# Fitting a minibinder to a dockerin domain-containing protein

A helical phenylalanine stands out at the binding site of our target, a bacterial dockerin domain-containing protein. Together with other phenylalanines, leucines and valines, it offers a largely hydrophobic surface to a helical minibinder of 78 residues. All structures and binding effects described here are computed, not measured.

Target sequence: MFVVNGNTGAGDRLDILEIALTTTVSGTVTLGDFVGDVTAVPVVLEVRNPGEPTPIETYVVRLNSTGGYEFTTSLQGTYDIAAKASHWLRQIIPNVTLAGAPVNLNFTLINGDVNGDNEVSLGDFAALVAAFGTAPGDGGWNPNADLDGDEEVGLSDFGILVRSFGLQGDE

Starting binder: DEERKRIRRNFREIFKGLKGISKKDLELMAELLEKKYKKMVKEGSDENKIFQIKTFTEVVKLTAEGKYEEAKKLIESV

Folding the sequences together gives this model.
């Protein structure tokens, strides 16, 4: 039970107790098919009302070296939690209860979304073809085409893309 | 040598994924690759990279035609 507004004679700490209730959400984000520096890949976490695509809160997190993340929220209720990173497809974990107790959520993101449209399709293939044979500093270099993060756009990136071809991220 | 082994390994992984792709999409992929090949030749790109893109084009074309054993032979001849 929570109480609000502490300007009474007996329950003066009431508003502060309600407002102070927060939930820590933590876990891992596994960046699929990636051998680069995971700490350098920002991950966007969204808290959404169930079934709705517009976020009510957005957190941009930095992963630790094992893919670990955390954020805190004062939202209370049941929500969908989405995670998206650059050239990975969005994953949504639905119906997450935020009620003060710690929450552990682990994401595994699928690689291949070169152009960021949340599907792996011919547009992504074309972008990968355009960047083929480049490394950082070259004309035509596209960091989002370096899917495995080895700082070269080559055959290994095509392998990742064709394996994921036709997949669509969560909306 | 080690570079050729790496190229063959990458093509084997690519081929596994290509088999799940429709003939029409494979044909469009082959068109994109062939255009890239021609551009790289015209610009005088690295010979090893040109070889890789030409081989990739051929693997995709063979896969689109359902000629899987020929595609495998091509990959193993790298």
């Amino acid at each position: 039970m929570f109480v609000v507004n502490g300007n009474t004679g007996a329950g003066d700490r009431l508003d502060i107790l309600e407002i102070a209730l927060t939930t820590t959400v933590s876990g891992t984000v596994t960046l699929g098919d990636f051998v680069g520096d995971v700490t350098a890949v920002p991950v966007v976490l969204e808290v959404r009302n169930p079934g709705e695509p517009t976020p009510i809160e957005t957190y941009v997190v930095r992963l630790n070296s094992t893919g670990g993340y955390e954020f805190t929220t004062s939202l209370q209720g049941t929500y969908d939690i989405a995670a998206k990173a650059s050239h990975w497809l969005r994953q949504i974990i639905p119906n997450v209860t935020l009620a003060g107790a710690p929450v552990n959520l682990n994401f595994t993101l699928i690689n291949g979304d070169v152009n960021g449209d949340n599907e792996v399709s011919l547009g992504d293939f074309a972008a990968l073809v355009a960047a083929f044979g480049t490394a950082p500093g070259d004309g035509g270099w596209n960091p989002n085409a370096d899917l495995d993060g080895d700082e070269e756009v080559g055959l290994s990136d095509f392998g990742i893309l064709v394996r994921s071809f036709g997949l669509q991220g969560d909306e | 040598d080690e570079e050729r082994k790496r190229i063959r390994r990458n093509f084997r992984e690519i081929f596994k994924g290509l088999k799940g792709i429709s003939k029409k999409d494979l044909e469009l992929m082959a068109e994109l690759l062939e255009k890239k090949y021609k551009k790289m030749v015209k610009e005088g790109s690295d010979e090893n990279k040109i070889f890789q893109i030409k081989t990739f084009t051929e693997v995709v074309k063979l896969t689109a035609e359902g000629k899987y054993e020929e595609a495998k032979k091509l990959i193993e001849s790298v």

That phenylalanine, target F125, initially meets binder M29, L32, L33 and F56. Each round makes one or more swaps in the template, meaning the best binder so far, and is judged against it. Swapped residues always belong to the binder.

## Round 1: L18→Q and L28→W

Binder L18, in helix 1, rests against target V162, while L28, in helix 2, meets target L122. Does swapping in glutamine and tryptophan cost us anything in binding?

Result: Yes, predicted binding falls sharply, and the template stays. No reliable bound arrangement emerges. Glutamine may weaken a hydrophobic contact and tryptophan may crowd its neighbours, but their effects cannot be separated here.

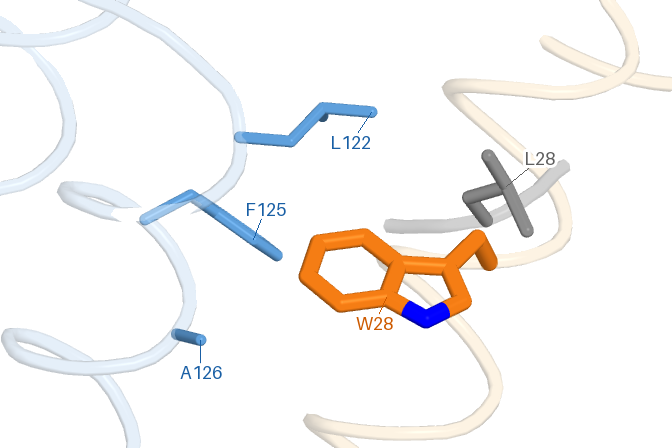
L28→W beside target L122, F125 and A126, with the old side chain gray, the new one orange and target residues blue. Each close-up shows one of several predicted models, with close polar atoms joined by dashes; a bond that most other predictions lack is treated as absent in the text.

## Round 2: I53→Y

Binder I53, in helix 3, lies against target F132. If we introduce tyrosine, should we expect the binder to improve?

Result: No, expect a steep decline, so I53 stays. The variant cannot be placed on the target with confidence. A long, hydroxyl-tipped ring may not fit the nonpolar space that isoleucine fills.

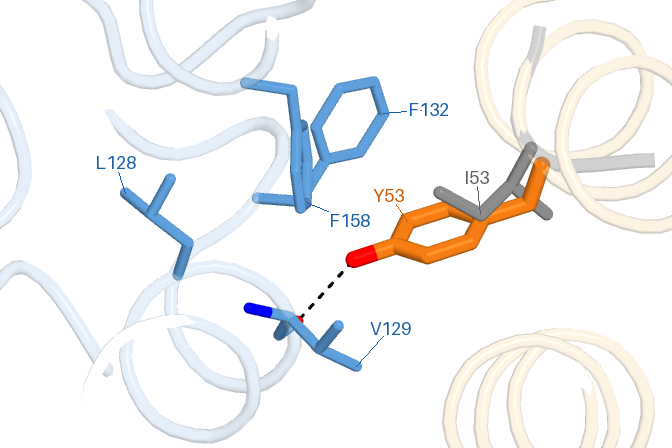
I53→Y with target L128, V129, F132 and F158.

## Round 3: L32→K

Binder L32, in helix 2, covers target F125 and A126. Which better describes the lysine variant: a stronger binder than the template, or a weaker one?

Result: A much weaker one in the prediction, and we keep L32. Lysine reaches the same residues, while binder N10 loses touch with target S156. The likely cost is holding a charge against a nonpolar surface, partly away from water.

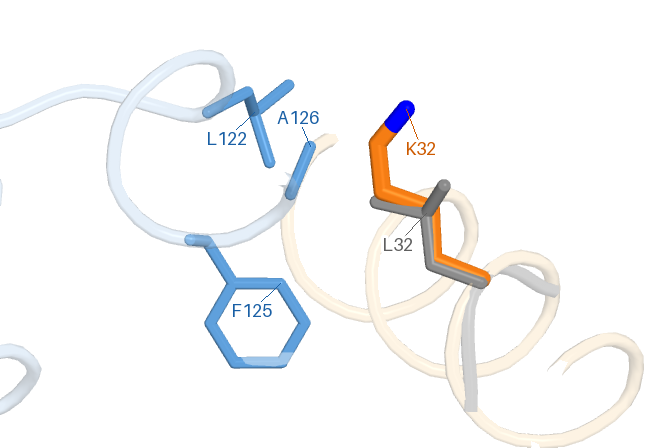
L32→K with target L122, F125 and A126.

## Round 4: F11→L

Binder F11, in helix 1, contacts target L155. Where does the swap to leucine belong: stronger binder, weaker binder, or no change?

Result: Stronger binder, as computed, and L11 enters the template. Leucine keeps the contact with target L155, which binder F56 now also reaches, although binder K36 loses its hydrogen bond to the backbone of target V129. The smaller side chain may let the helices close more snugly around target L155.

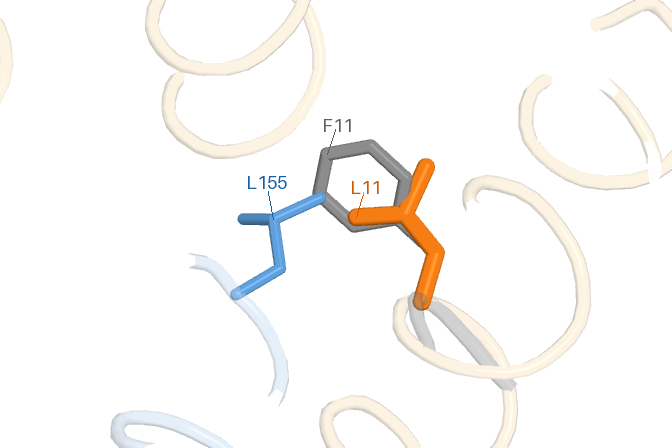
F11→L beside target L155.

## Round 5: K36→T and K49→T

Binder K36, in helix 2, lies along target V129 and F132 and hydrogen-bonds to the backbone of target A130. Binder K49, in helix 3, touches target G133 and hydrogen-bonds to its backbone. Does threonine at both positions cost us any binding?

Result: Yes, a large loss is predicted, and both lysines stay. The model finds no dependable placement. Threonine is probably too short to reach those backbone groups, though either swap could dominate the loss.

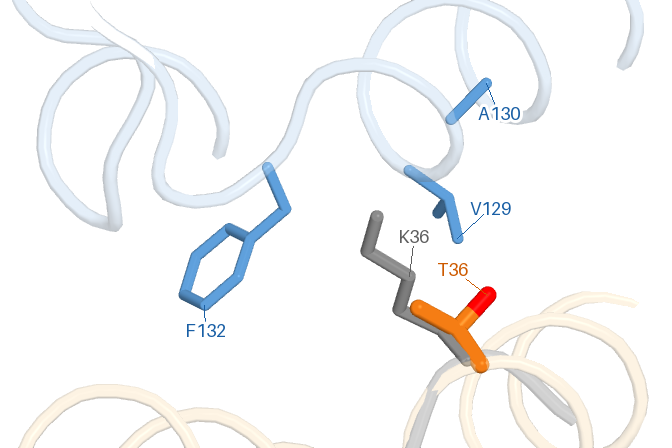
K36→T with target V129, A130 and F132.

## Round 6: M29→G

Binder M29, in helix 2, nestles among target L122, F125 and F165. If we introduce glycine, should we expect an improvement?

Result: No, expect a large decline, so the template is unchanged. Glycine only grazes target L122 and F125 and misses target F165. Removing the side chain probably leaves a cavity, and glycine may also loosen the helix.

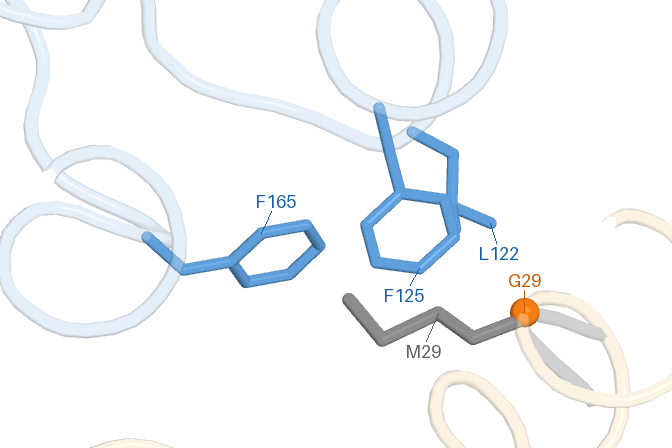
M29→G with target L122, F125 and F165.

## Round 7: L28→W

Binder L28, touching target L122, now changes to tryptophan on its own. Is this variant stronger or weaker than the template?

Result: Far weaker, by prediction, and it is set aside. Tryptophan still meets target L122, so the contacts alone do not explain the drop. Its bulk may keep the two surfaces from seating well.

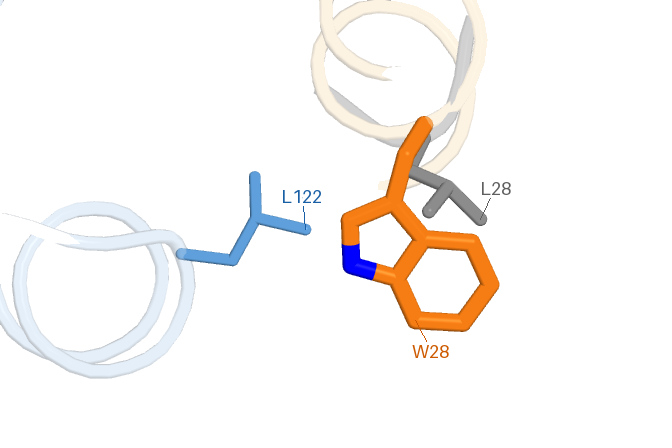
L28→W beside target L122.

## Round 8: L28→K and K36→E

Binder L28 contacts target L122, while binder K36 touches target V129 and F132 and bonds to the backbone of target A130. Which bin fits lysine at 28 with glutamate at 36: stronger, weaker, or no change?

Result: Much weaker, as modelled, and neither swap is kept. The binder sits differently, with K28 against target L155 and E36 against target V162. Charged glutamate cannot donate lysine's hydrogen bond, and position 28 now brings a charge to a hydrophobic spot. Either could disfavor the original arrangement.

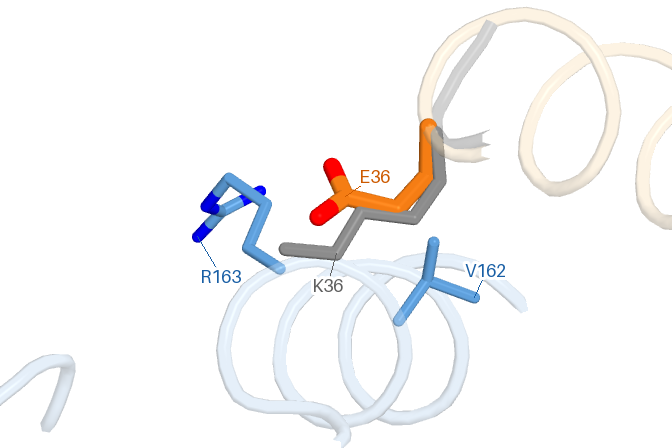
K36→E with target V162 and R163, the old binder laid onto the new pose.

## Round 9: G17→N and L28→A

Binder G17, in helix 1, only brushes target V162 and R163, and binder L28 leans on target L122. Do asparagine at 17 and alanine at 28 cost us any binding?

Result: No, predicted binding improves, and both join the template. Asparagine settles against target V162 and R163, and alanine still reaches target L122. Binder I21 lets go of target V162, as binder K36 does of target F132. Filling the gap at 17 may help, as may a compact, helix-friendly residue at 28, but neither is tested alone.

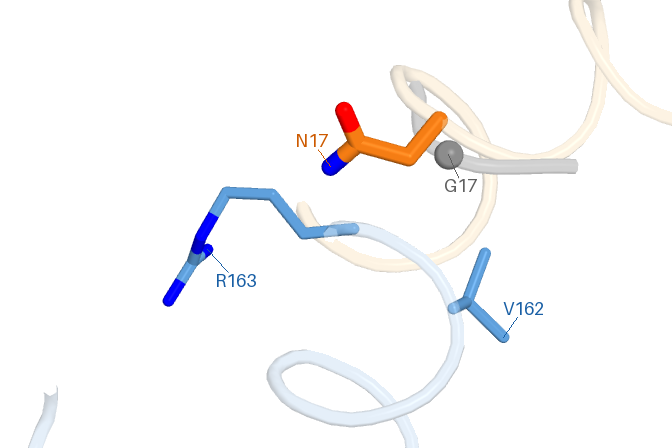
G17→N with target V162 and R163.

## Round 10: R4→K and K16→E

Binder R4 and K16, both in helix 1, make no lasting contact with the target. If we introduce lysine and glutamate respectively, should we expect an improvement?

Result: Yes, improvement is expected, and both carry forward. Neither new residue engages the target steadily, though binder I21 regains target V162. The contacts explain little here; altered surface charge may act indirectly.

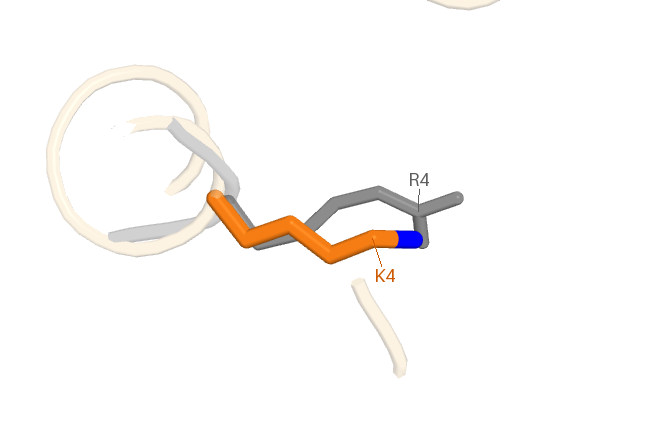
R4→K, with no target residue near enough to be drawn.

## Round 11: L33→Y and K49→T

Binder L33, in helix 2, now presses against target F125 and V129, and binder K49 bonds to the backbone of target G133. Do tyrosine and threonine make a stronger binder or a weaker one?

Result: A far weaker one is predicted, and the template stands. No convincing complex forms in the model. Crowding at 33 and a lost hydrogen bond at 49 are both plausible causes.

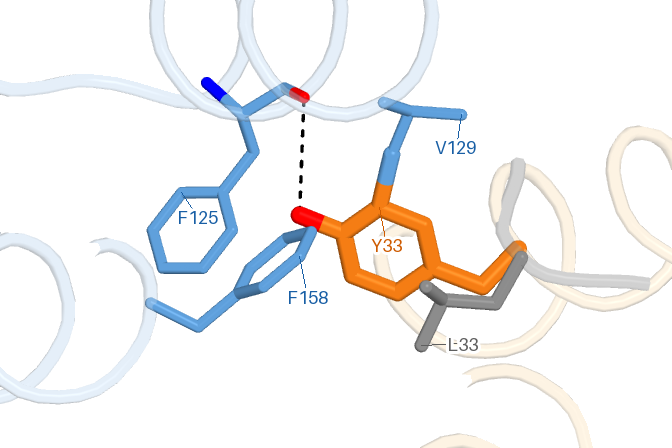
L33→Y with target F125, V129 and F158.

## Round 12: M29→Y

Binder M29 fills the space between target L122, F125 and F165. How should we sort the tyrosine variant: stronger, weaker, or no change?

Result: Weaker by a wide computed margin, so M29 remains. Where the variant sits is uncertain. Since glycine also fares badly, this space seems to need a side chain that fills it, yet is slimmer and more flexible than tyrosine.

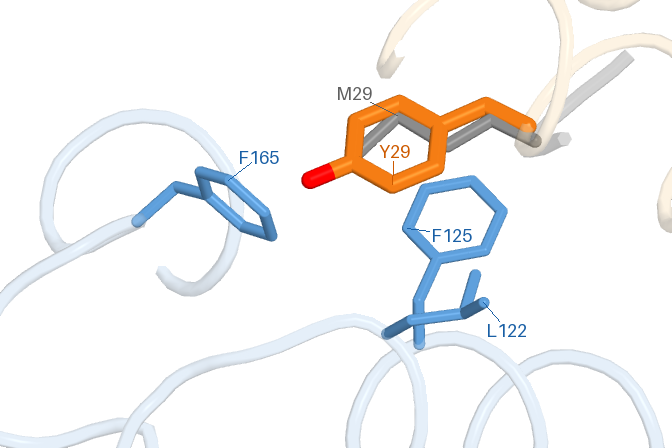
M29→Y with target L122, F125 and F165.

## Round 13: I7→F and L33→Q

Binder I7, in helix 1, scarcely reaches target L155, while binder L33 contacts target F125 and V129. Do phenylalanine and glutamine cost us anything?

Result: Yes, predicted binding drops, and neither is kept. Binder F7 meets target L155, but binder Q33 retains only target F125. Elsewhere, binder I14 gains target G159 and K36 regains target F132, while binder L32 loses target F125 and F56 loses target L155. A polar amide in the hydrophobic centre may outweigh the added contacts.

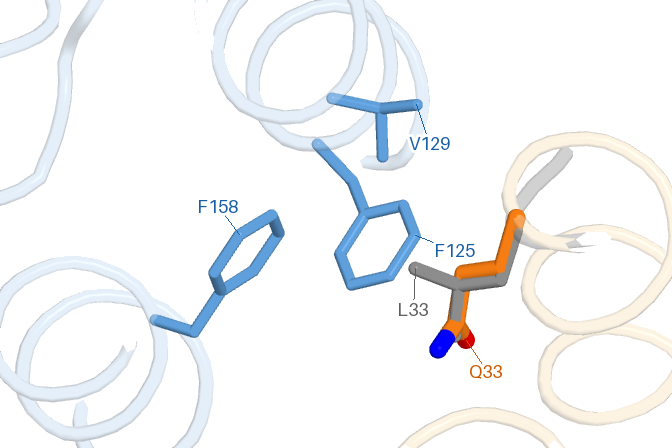
L33→Q with target F125, V129 and F158.

## Round 14: E13→Q and L33→Q

Binder E13, in helix 1, forms a salt bridge with target R163, and binder L33 touches target F125 and V129. With glutamine at both positions, should we expect an improvement?

Result: No, expect a decline, leaving the template as it is. The salt bridge disappears, and position 33 again loses target V129. L33→Q is the common suspect in this round and the previous one, but the lost charge pair may also matter.

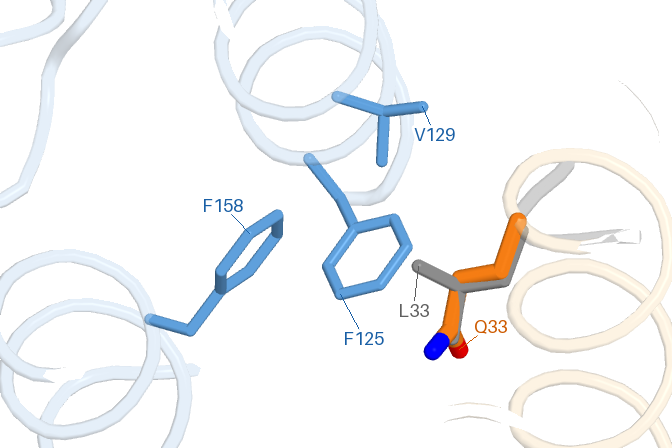
L33→Q beside target F125, V129 and F158.

## Round 15: I14→S and M40→Q

Binder I14, in helix 1, sits against target L155 and F158, and binder M40, in helix 2, against target F132. Is the variant with serine and glutamine stronger or weaker?

Result: Much weaker in the model, and it is dropped. Glutamine keeps target F132, but serine only skims target F158, G159 and V162. Other contacts shift, with binder L33 trading target V129 for F158. Lost hydrophobic bulk at 14 is a likely cause, though not an isolated one.

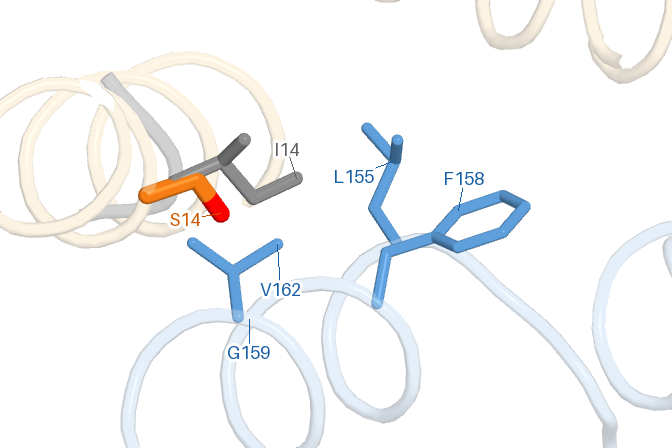
I14→S with target L155, F158, G159 and V162.

## Round 16: D25→E

Binder D25, in helix 2, touches target F165. Which bin takes the swap to glutamate: stronger, weaker, or no change?

Result: No meaningful change is predicted, and the template keeps D25. Glutamate preserves both the charge and the contact, suggesting room for a slightly longer side chain.

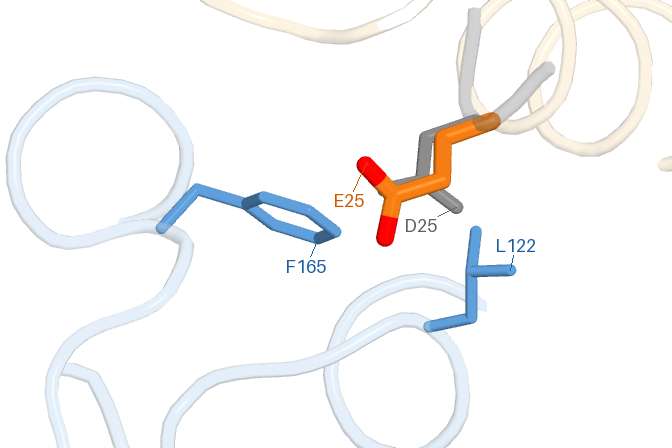
D25→E with target L122 and F165.

## The final design

The best design comes from round 10 and carries R4→K, F11→L, K16→E, G17→N and L28→A. It is predicted to bind far better than the starting binder, and its interface is modelled with confidence.

Final sequence: DEEKKRIRRNLREIFENLKGISKKDLEAMAELLEKKYKKMVKEGSDENKIFQIKTFTEVVKLTAEGKYEEAKKLIESV

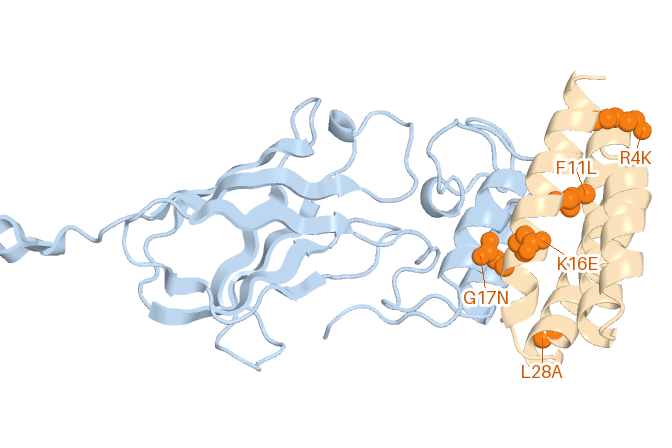
The whole final complex, with the target pale blue, the binder pale orange and side chains that differ from the start as orange spheres.

## What this target wants from a binder

The predictions favor medium-sized nonpolar side chains over the target's phenylalanines. Single swaps give the clearest support: flexible M29 among target L122, F125 and F165, L32 over target F125, and I53 against target F132. Beside target L155, leucine is preferred to phenylalanine at binder position 11. Paired swaps suggest keeping binder I14 and L33 hydrophobic too.

Around this core, the favored design reaches the target backbone with long lysines at 36 and 49, meets target R163 with E13 and N17, and has a small alanine at 28. Support for these choices comes mostly from paired swaps. Binder position 25 accepts either acidic residue.

The predictions argue against large aromatic rings at binder positions 28, 29 and 53, glycine at 29 and lysine at 32. Less certainly, they also disfavor polar replacements at 14 and 33 and shortening the lysines that reach the target backbone.